# Pairing a minibinder with a strand and a helix of a heme-binding protein

An exposed β-strand beside a helix poses a double chemical problem. The strand offers backbone amides and carbonyls that need precisely placed partners, while the neighbouring nonpolar side chains need a complementary shape to shield them from water. Here such a site belongs to a heme-binding protein from Candidatus Woesebacteria, and the binder has 65 residues.

Target sequence: MSERFQNKDWVRKLDMPNWVPINLEPNGLSSESNISESLEAMTDQAFALGLNRGVAFICYWPGNPGDSRKPQVTFKVTGDLERDPKPDKSGDIGTNYFGIAMSKLAYMLSTETDSGSGIRPVKNGEVSYRGGLILVTQEGSRICGGYSGGTEEQDLQIASKGLSRLIELAEGETS

Starting binder: PILDRLLSSRYSDIAQAILKLYFHLNRFVSGDQDVFIRIETSDGKVFDFDALELYREFRRSRRRS

Folding the sequences together gives this model.
Amino acid sequence: MSERFQNKDWVRKLDMPNWVPINLEPNGLSSESNISESLEAMTDQAFALGLNRGVAFICYWPGNPGDSRKPQVTFKVTGDLERDPKPDKSGDIGTNYFGIAMSKLAYMLSTETDSGSGIRPVKNGEVSYRGGLILVTQEGSRICGGYSGGTEEQDLQIASKGLSRLIELAEGETS
Amino acid sequence: PILDRLLSSRYSDIAQAILKLYFHLNRFVSGDQDVFIRIETSDGKVFDFDALELYREFRRSRRRS
């Protein structure tokens, strides 16, 4: 059975109820360059899967009492989101992958679970779609990575690629 | 103002998507919590802003109709 991130002990397997957090340097997880490289890994994977329109994100939310860093989220748009579909007869303006990505993130931050986990009903501003993966560090920080633009399986594959890259980069700073 | 920059740019659809979710920003900024947001567009432009500042701009603009 393959692990979700296929990386060391920083994993949360779908069939396991427990987190297995590892102690990573917070600077490595919140680094602008590391996040940018990780988002690039996500968009590269999206292109490899044949997706030409979507939104990738990575969020770092500090969790230890001594960490004064502001929570941060970076979105990377792929394709041409400037051409939103016209509304249909119900007033729906079509798929807004940026809005969906934000709604996945809202659920993940509130529940500390992957998007689409089903641990509770969604609230206003949340969605029940899979495609966002969350890690919780030993210090209590939350790292969220996700994608919106493919199927739920494709989005998870993309998110896993980016988070695995972020962990690799952060581990390189501690070794 | 951040909102004016986004709405007057060629990326107004992204700005409108963010505006559609304004009341959902409570998840990020309720109480004293703020969040730094970065958006990198497909053509490489970058928009940096604080979510609380954007929320306050939205509140101010709602009464100017």
């Amino acid at each position: 059975m393959s692990e979700r991130f296929q990386n060391k002990d920083w994993v949360r397997k779908l069939d396991m109820p427990n987190w297995v957090p590892i102690n990573l340097e917070p600077n490595g997880l919140s680094s602008e360059s590391n996040i940018s490289e990780s988002l690039e890994a996500m968009t590269d994977q999206a292109f490899a899967l044949g997706l030409n329109r979507g939104v990738a994100f990575i969020c770092y939310w500090p969790g230890n009492p001594g960490d004064s860093r502001k929570p941060q989220v970076t979105f990377k748009v792929t394709g041409d989101l400037e051409r939103d579909p016209k509304p249909d007869k119900s007033g729906d303006i079509g798929t807004n992958y940026f809005g969906i990505a934000m709604s996945k993130l809202a659920y993940m931050l509130s529940t500390e679970t992957d998007s689409g986990s089903g641990i509770r009903p969604v609230k206003n501003g949340e969605v029940s779609y899979r495609g966002g993966l969350i890690l919780v560090t030993q210090e209590g920080s939350r790292i969220c990575g996700g994608y919106s633009g493919g199927t739920e399986e494709q989005d998870l594959q993309i998110a896993s690629k980016g988070l695995s890259r972020l962990i690799e980069l952060a581990e390189g700073e501690t070794s | 103002p951040i909102l004016d920059r986004l709405l007057s740019s060629r990326y107004s659809d992204i700005a409108q998507a963010i505006l559609k979710l304004y009341f959902h920003l409570n998840r990020f900024v309720s109480g004293d919590q703020d969040v730094f947001i970065r958006i990198e567009t497909s053509d490489g432009k970058v928009f940096d802003f604080d979510a609380l500042e954007l929320y306050r701009e939205f509140r101010r603009s709602r009464r100017r109709s």

The binder's first strand pairs with the target from Pro71 to Val77, and its second helix lies against the target helix bearing Phe98 and Met102. All structures are modelled, and every statement about binding is a prediction drawn from them, not a measurement. Each design is compared with the template, the best design up to that point, and edits always refer to the binder.

## The paired strand and the adjoining helix

The first design, I37K, is expected to reduce affinity sharply. Binder Ile37 rests against target Phe75, and with lysine no reliable bound arrangement emerges. Burying a charge beside that ring is the likely cost.

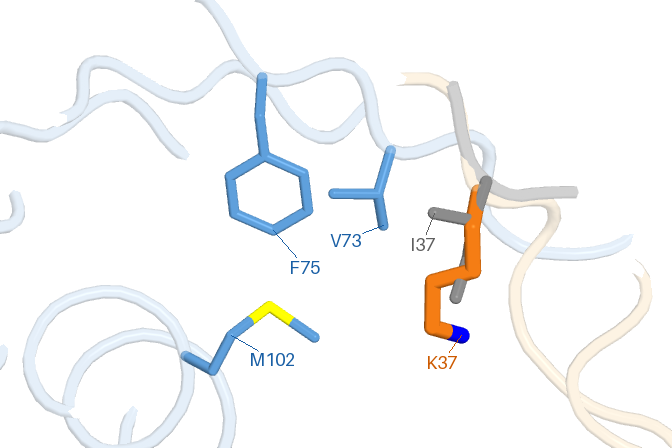
I37K near target Val73, Phe75 and Met102, with the old side chain gray, the new one orange and target residues blue. Throughout, dashed lines are the polar contacts of just the one model drawn; the text counts only contacts that most of the models share.

F36Y leaves predicted affinity essentially unchanged. Tyrosine keeps the backbone hydrogen bonds to target Pro71 and Val73 and the contact with Gln72, while its hydroxyl finds no partner on the target.

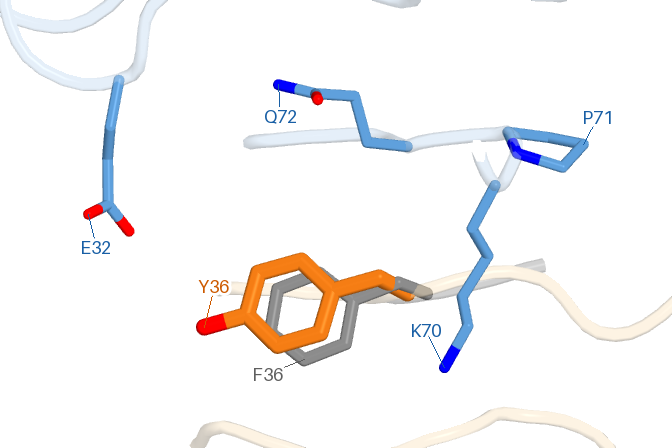
F36Y beside target Glu32, Lys70, Pro71 and Gln72.

With A17S+L21F, the modelled interaction gets stronger. Binder Ala17 only grazes the target, whereas serine hydrogen-bonds to Asn96 and meets Phe98. Binder Leu21 contacts target Met102, and the larger phenylalanine also reaches Leu105, Ala106 and Leu109. Either the polar bond or the broader nonpolar cover could be responsible, and both edits enter the template.

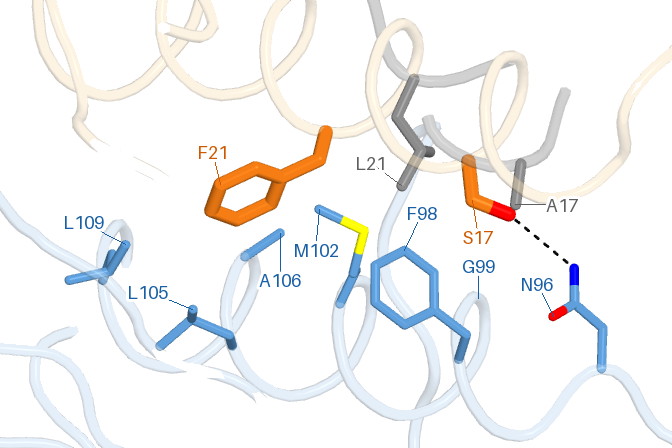
A17S+L21F, with the old binder laid onto the new pose, near target Asn96, Phe98, Met102, Leu105, Ala106 and Leu109.

D13W+F36K makes no appreciable difference to predicted affinity. Tryptophan settles against target Asn96, which loses its hydrogen bond to binder Ser17. The new lysine preserves the strand pairing and touches target Lys70 and Gln72, suggesting that position 36 does not require a ring.

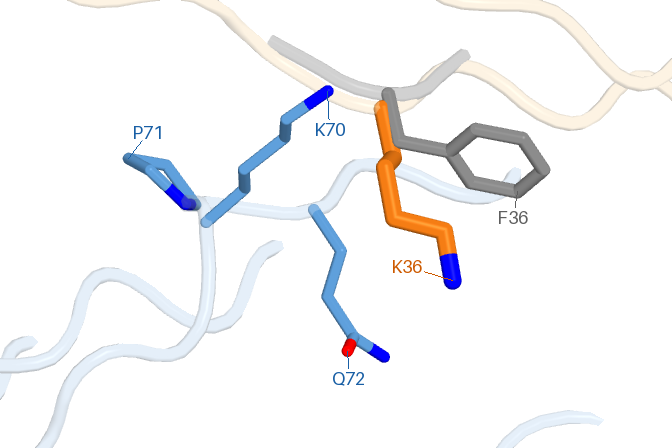
F36K beside target Lys70, Pro71 and Gln72.

Predicted affinity is lower for F21Y+R38K. Tyrosine gives up nearly all of binder Phe21's contacts, perhaps because a hydroxyl suits that nonpolar patch poorly. Lysine keeps the backbone bonds but, despite its charge, lacks binder Arg38's salt bridge to target Glu32. Either loss may matter.

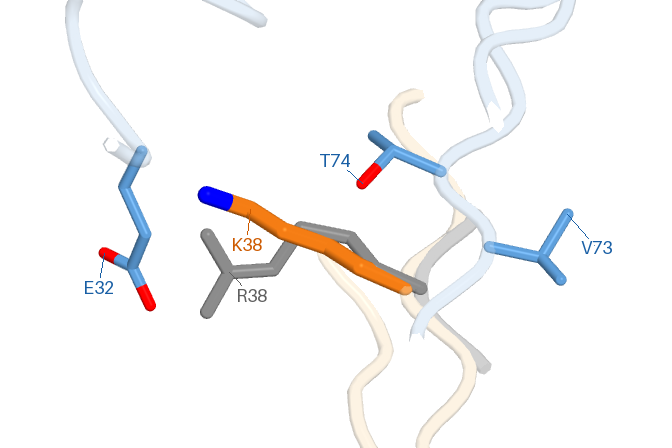
R38K near target Glu32, Val73 and Thr74.

For I37E, the modelled interaction gets much weaker. Isoleucine lies against target Val73 and Phe75 in the template, and glutamate yields no dependable complex. Since both signs of charge fare so poorly, the position appears to need a nonpolar side chain.

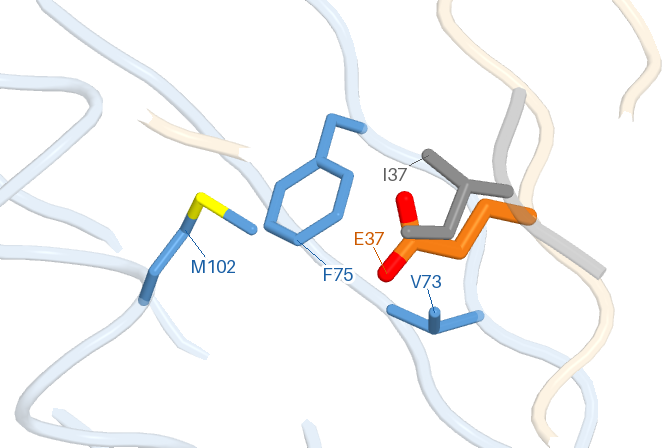
I37E near target Val73, Phe75 and Met102.

## The helix face and its margins

S17T+V29E is expected to leave affinity about level. Threonine retains the hydrogen bond to target Asn96 and adds contact with Met102. Glutamate exchanges valine's contact with target Ser110 for one with Trp61 and a salt bridge to Arg142, without a net benefit.

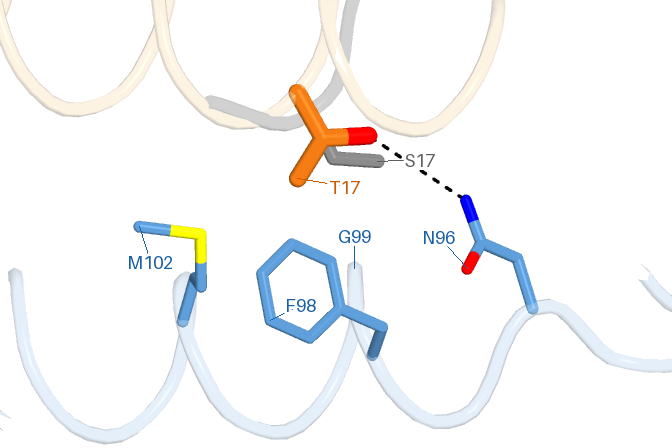
S17T among target Asn96, Phe98, Gly99 and Met102.

The modelled interaction also holds steady with D13K+L25W. Binder Asp13 scarcely reaches the target in this template, while lysine makes a backbone hydrogen bond with Asp84. Tryptophan keeps leucine's contact with target Trp61 and extends to Leu109. More contact does not necessarily mean higher predicted affinity.

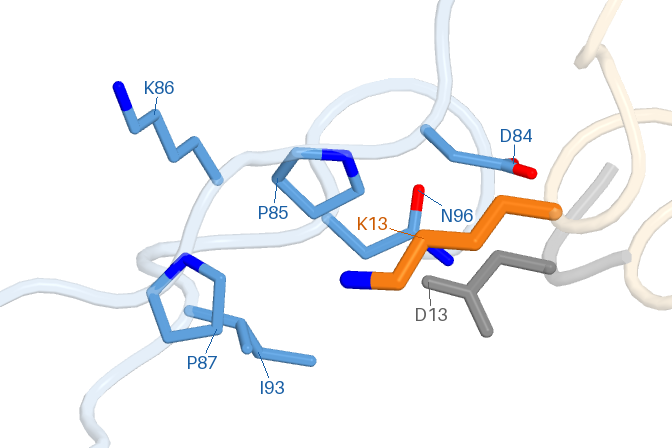
D13K near target Asp84, Pro85 and Asn96.

L25K+R38L is expected to reduce affinity. Lysine abandons the nonpolar contact with target Trp61, and leucine maintains the strand pairing but cannot form a salt bridge with Glu32. That bridge is missing from both designs that replace binder Arg38, although an accompanying edit prevents a firm attribution in each.

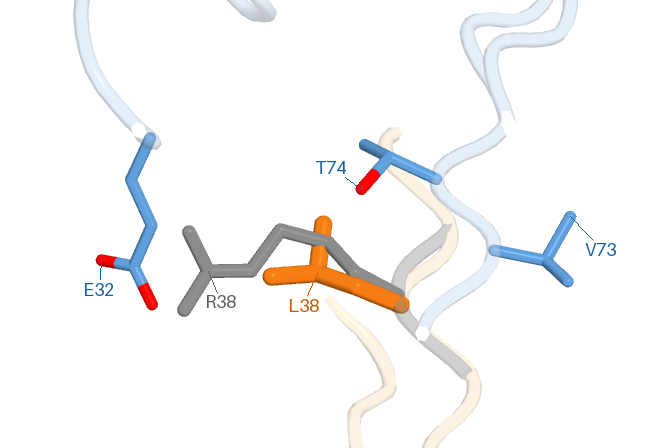
R38L near target Glu32, Val73 and Thr74.

With S17E+I18M, predicted affinity is lower. Glutamate loses the hydrogen bond to target Asn96 and lies against Gly99 and Met102, plausibly a poor setting for a carboxylate. Methionine trades isoleucine's contact with target Phe98 for Phe75, and binder Phe21 loses touch with target Leu109.

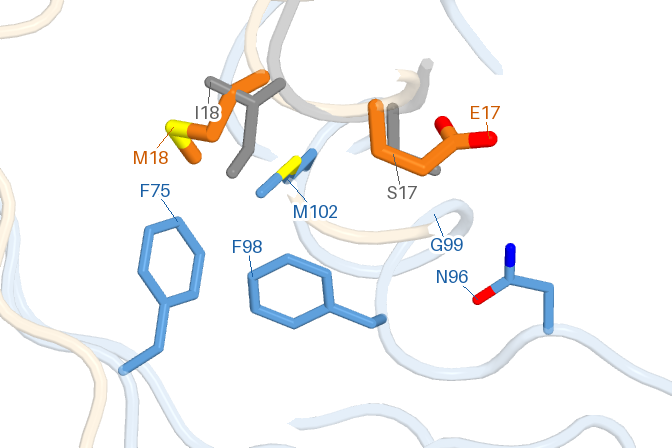
S17E+I18M among target Phe75, Asn96, Phe98, Gly99 and Met102.

## Along the strand edge

The modelled interaction gets weaker with V35T+F36W. Threonine resembles valine in shape but replaces a methyl with a hydroxyl, and it keeps the contact with target Pro71 while losing Trp61. Tryptophan reproduces phenylalanine's contacts, so the visible loss is at position 35, though the larger ring may also cost something.

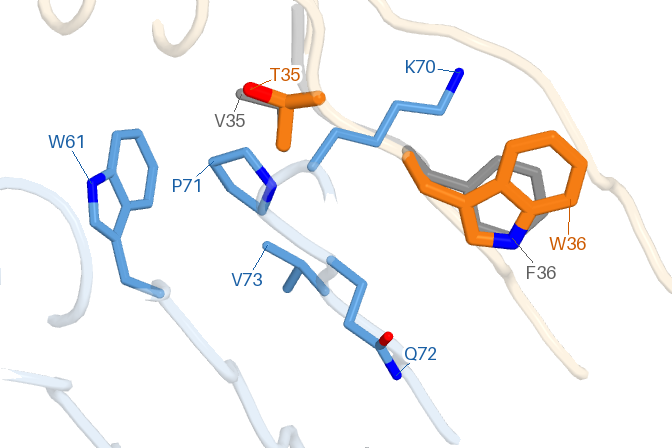
V35T+F36W beside target Trp61, Lys70, Pro71, Gln72 and Val73.

E40Q has little effect on predicted affinity. Glutamine keeps the backbone bonds to target Phe75 and Val77 and still touches Lys76, without the salt bridge. That ion pair seems dispensable, perhaps because water competes for both charges.

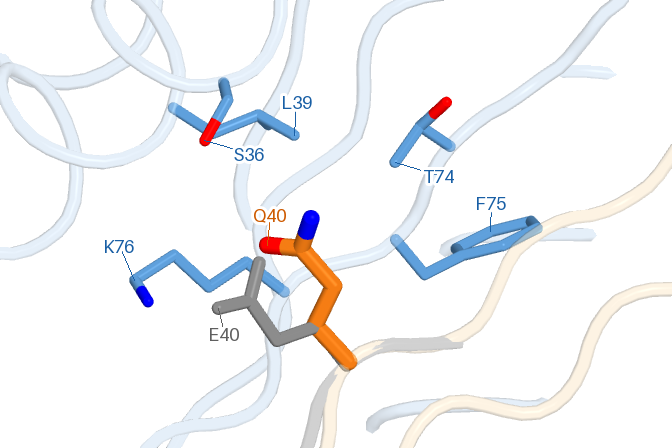
E40Q near target Thr74, Phe75 and Lys76.

F36L is expected to enhance affinity, and it joins the template. Leucine preserves the strand pairing and the contact with target Gln72 while adding Lys70. A compact aliphatic group may fit better here, but the contacts do not fully explain the gain, since lysine made the same ones in a design that stayed level.

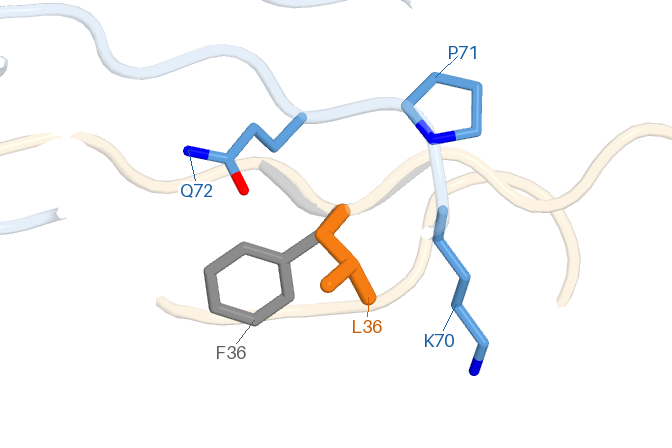
F36L beside target Lys70, Pro71 and Gln72.

K20M+I39F lowers predicted affinity. Methionine largely relinquishes lysine's contact with target Gly125. Binder Ile39 touches both Phe75 and Phe98 of the target, linking its strand and helix, whereas phenylalanine retains only Phe75. Shape may therefore count for more than size at position 39.

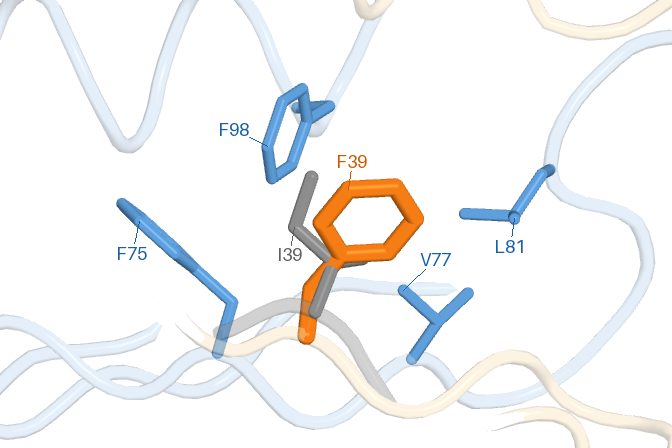
I39F among target Phe75, Val77, Leu81 and Phe98.

## The flanking loops and the strand's nonpolar face

For D13Y+L25W, the modelled interaction gets weaker. In the current template, binder Asp13 forms a salt bridge with target Arg83, which tyrosine exchanges for contacts with Asp84, Pro85 and Asn96. Tryptophan touches the same target residues as leucine, Trp61 and Leu109. Binder Ile14 and Phe21 lose target Leu81 and Leu105, respectively, hinting that the added bulk disturbs the helix's fit.

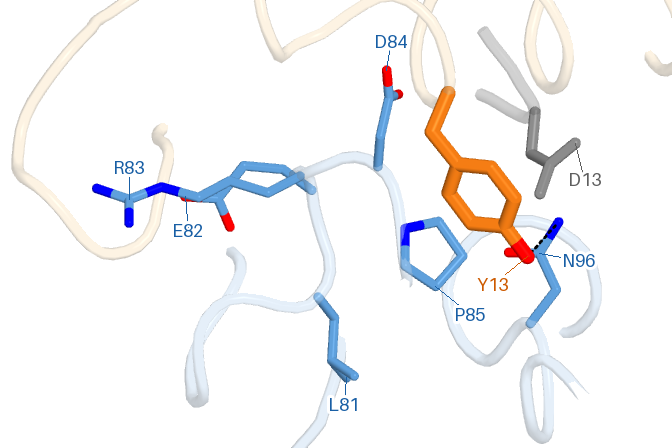
D13Y near target Leu81, Arg83, Asp84, Pro85 and Asn96.

D34S leaves predicted affinity about where it is, and the template stands. Serine still touches target Lys70 without aspartate's salt bridge, so this ion pair also appears to contribute little.

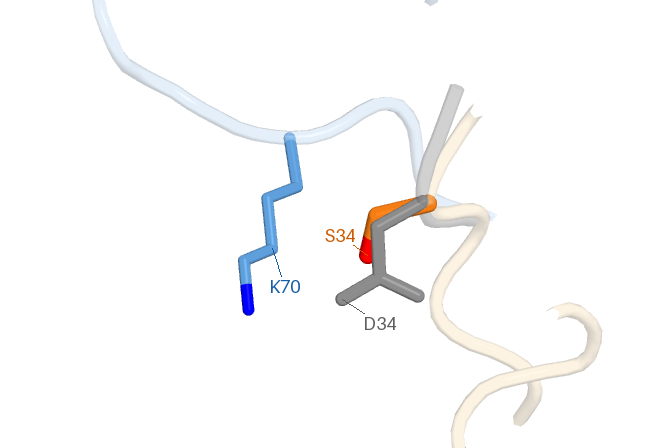
D34S beside target Lys70.

Predicted affinity is higher for D34S+E40I, and both edits are carried forward. Serine again gives up the bridge to target Lys70. Isoleucine keeps the backbone bonds and replaces the bridge to target Lys76 with contact against Thr74, and its β-branched shape generally suits a strand. Because D34S alone is neutral, the gain points to E40I, although it is never tested without the serine.

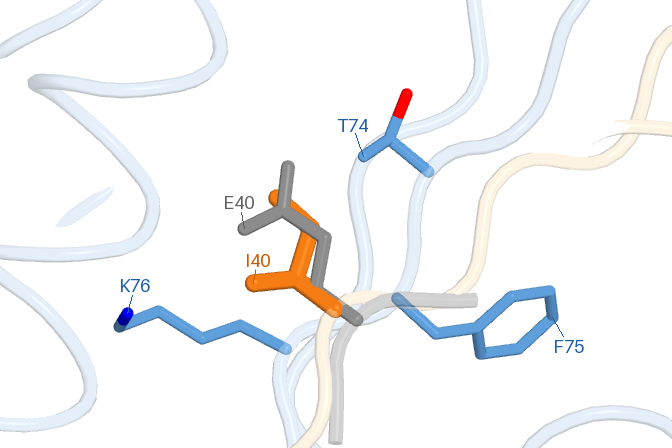
E40I beside target Thr74, Phe75 and Lys76.

V35A is expected to reduce affinity greatly. Alanine still meets target Pro71 but no longer reaches Trp61, and a new salt bridge from binder Asp50 to target Lys70 does not compensate. Threonine loses the same contact, which supports a need for nonpolar bulk against the tryptophan.

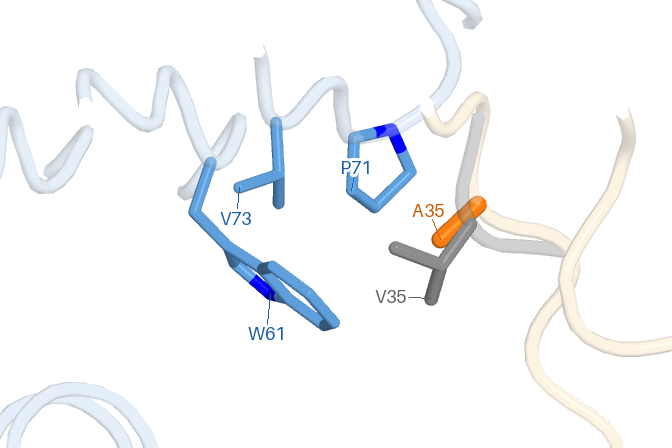
V35A near target Trp61, Pro71 and Val73.

With F28Q+I39L, the modelled interaction gets weaker. Glutamine largely loses phenylalanine's contacts with target Ser110 and Lys123. Leucine, an isomer of isoleucine that branches farther from the backbone, only brushes target Phe75, Val77 and Phe98. Both edits loosen the packing, and their shares cannot be separated.

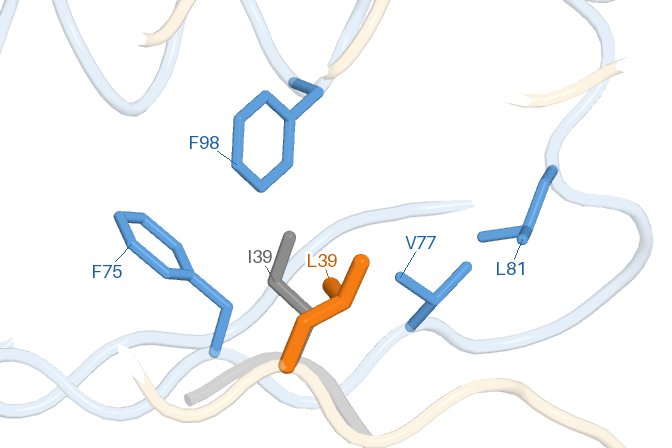
I39L among target Phe75, Val77, Leu81 and Phe98.

## What the site asks of a binder

The best design overall carries A17S+L21F+D34S+F36L+E40I. Its interface is modelled with confidence, and its predicted affinity is far higher than that of the starting binder.

Final binder: PILDRLLSSRYSDIAQSILKFYFHLNRFVSGDQSVLIRIITSDGKVFDFDALELYREFRRSRRRS

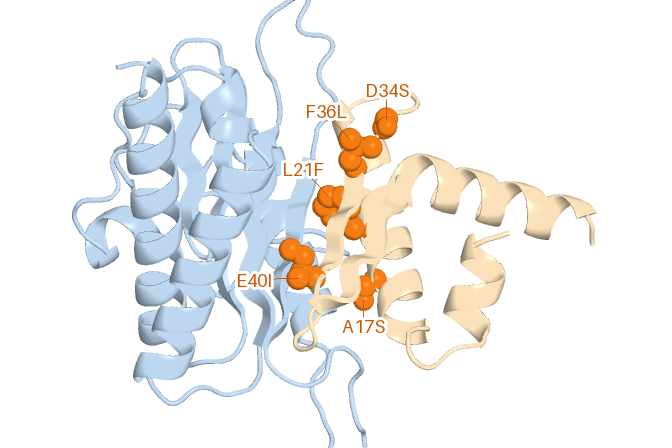
The final complex, with the target pale blue, the binder pale orange and side chains that differ from the start shown as orange spheres.

The predictions favor a binder strand that pairs with target Pro71 through Val77 and supplies branched nonpolar side chains. The clearest cases are binder Val35 against target Trp61 and Pro71, and binder Ile37 against target Val73 and Phe75. Leucine is preferred at binder position 36 and probably isoleucine at 40. Paired edits give more tentative support to binder Ile39 between target Phe75 and Phe98, and to binder Arg38 opposite target Glu32.

On the binder's helix, the models favor phenylalanine at 21 over the target patch from Met102 to Leu109, together with a small hydroxyl-bearing residue at 17 for target Asn96. Nonpolar residues at binder positions 25 and 28 also seem worth keeping.

The predictions argue most strongly against charge at binder position 37 and against shrinking position 35, and more cautiously against polar groups at 21, 25 and 35 or glutamate at 17. The salt bridges to target Lys70 and Lys76 can be given up, and extra bulk at binder positions 13 and 25 brings no predicted reward.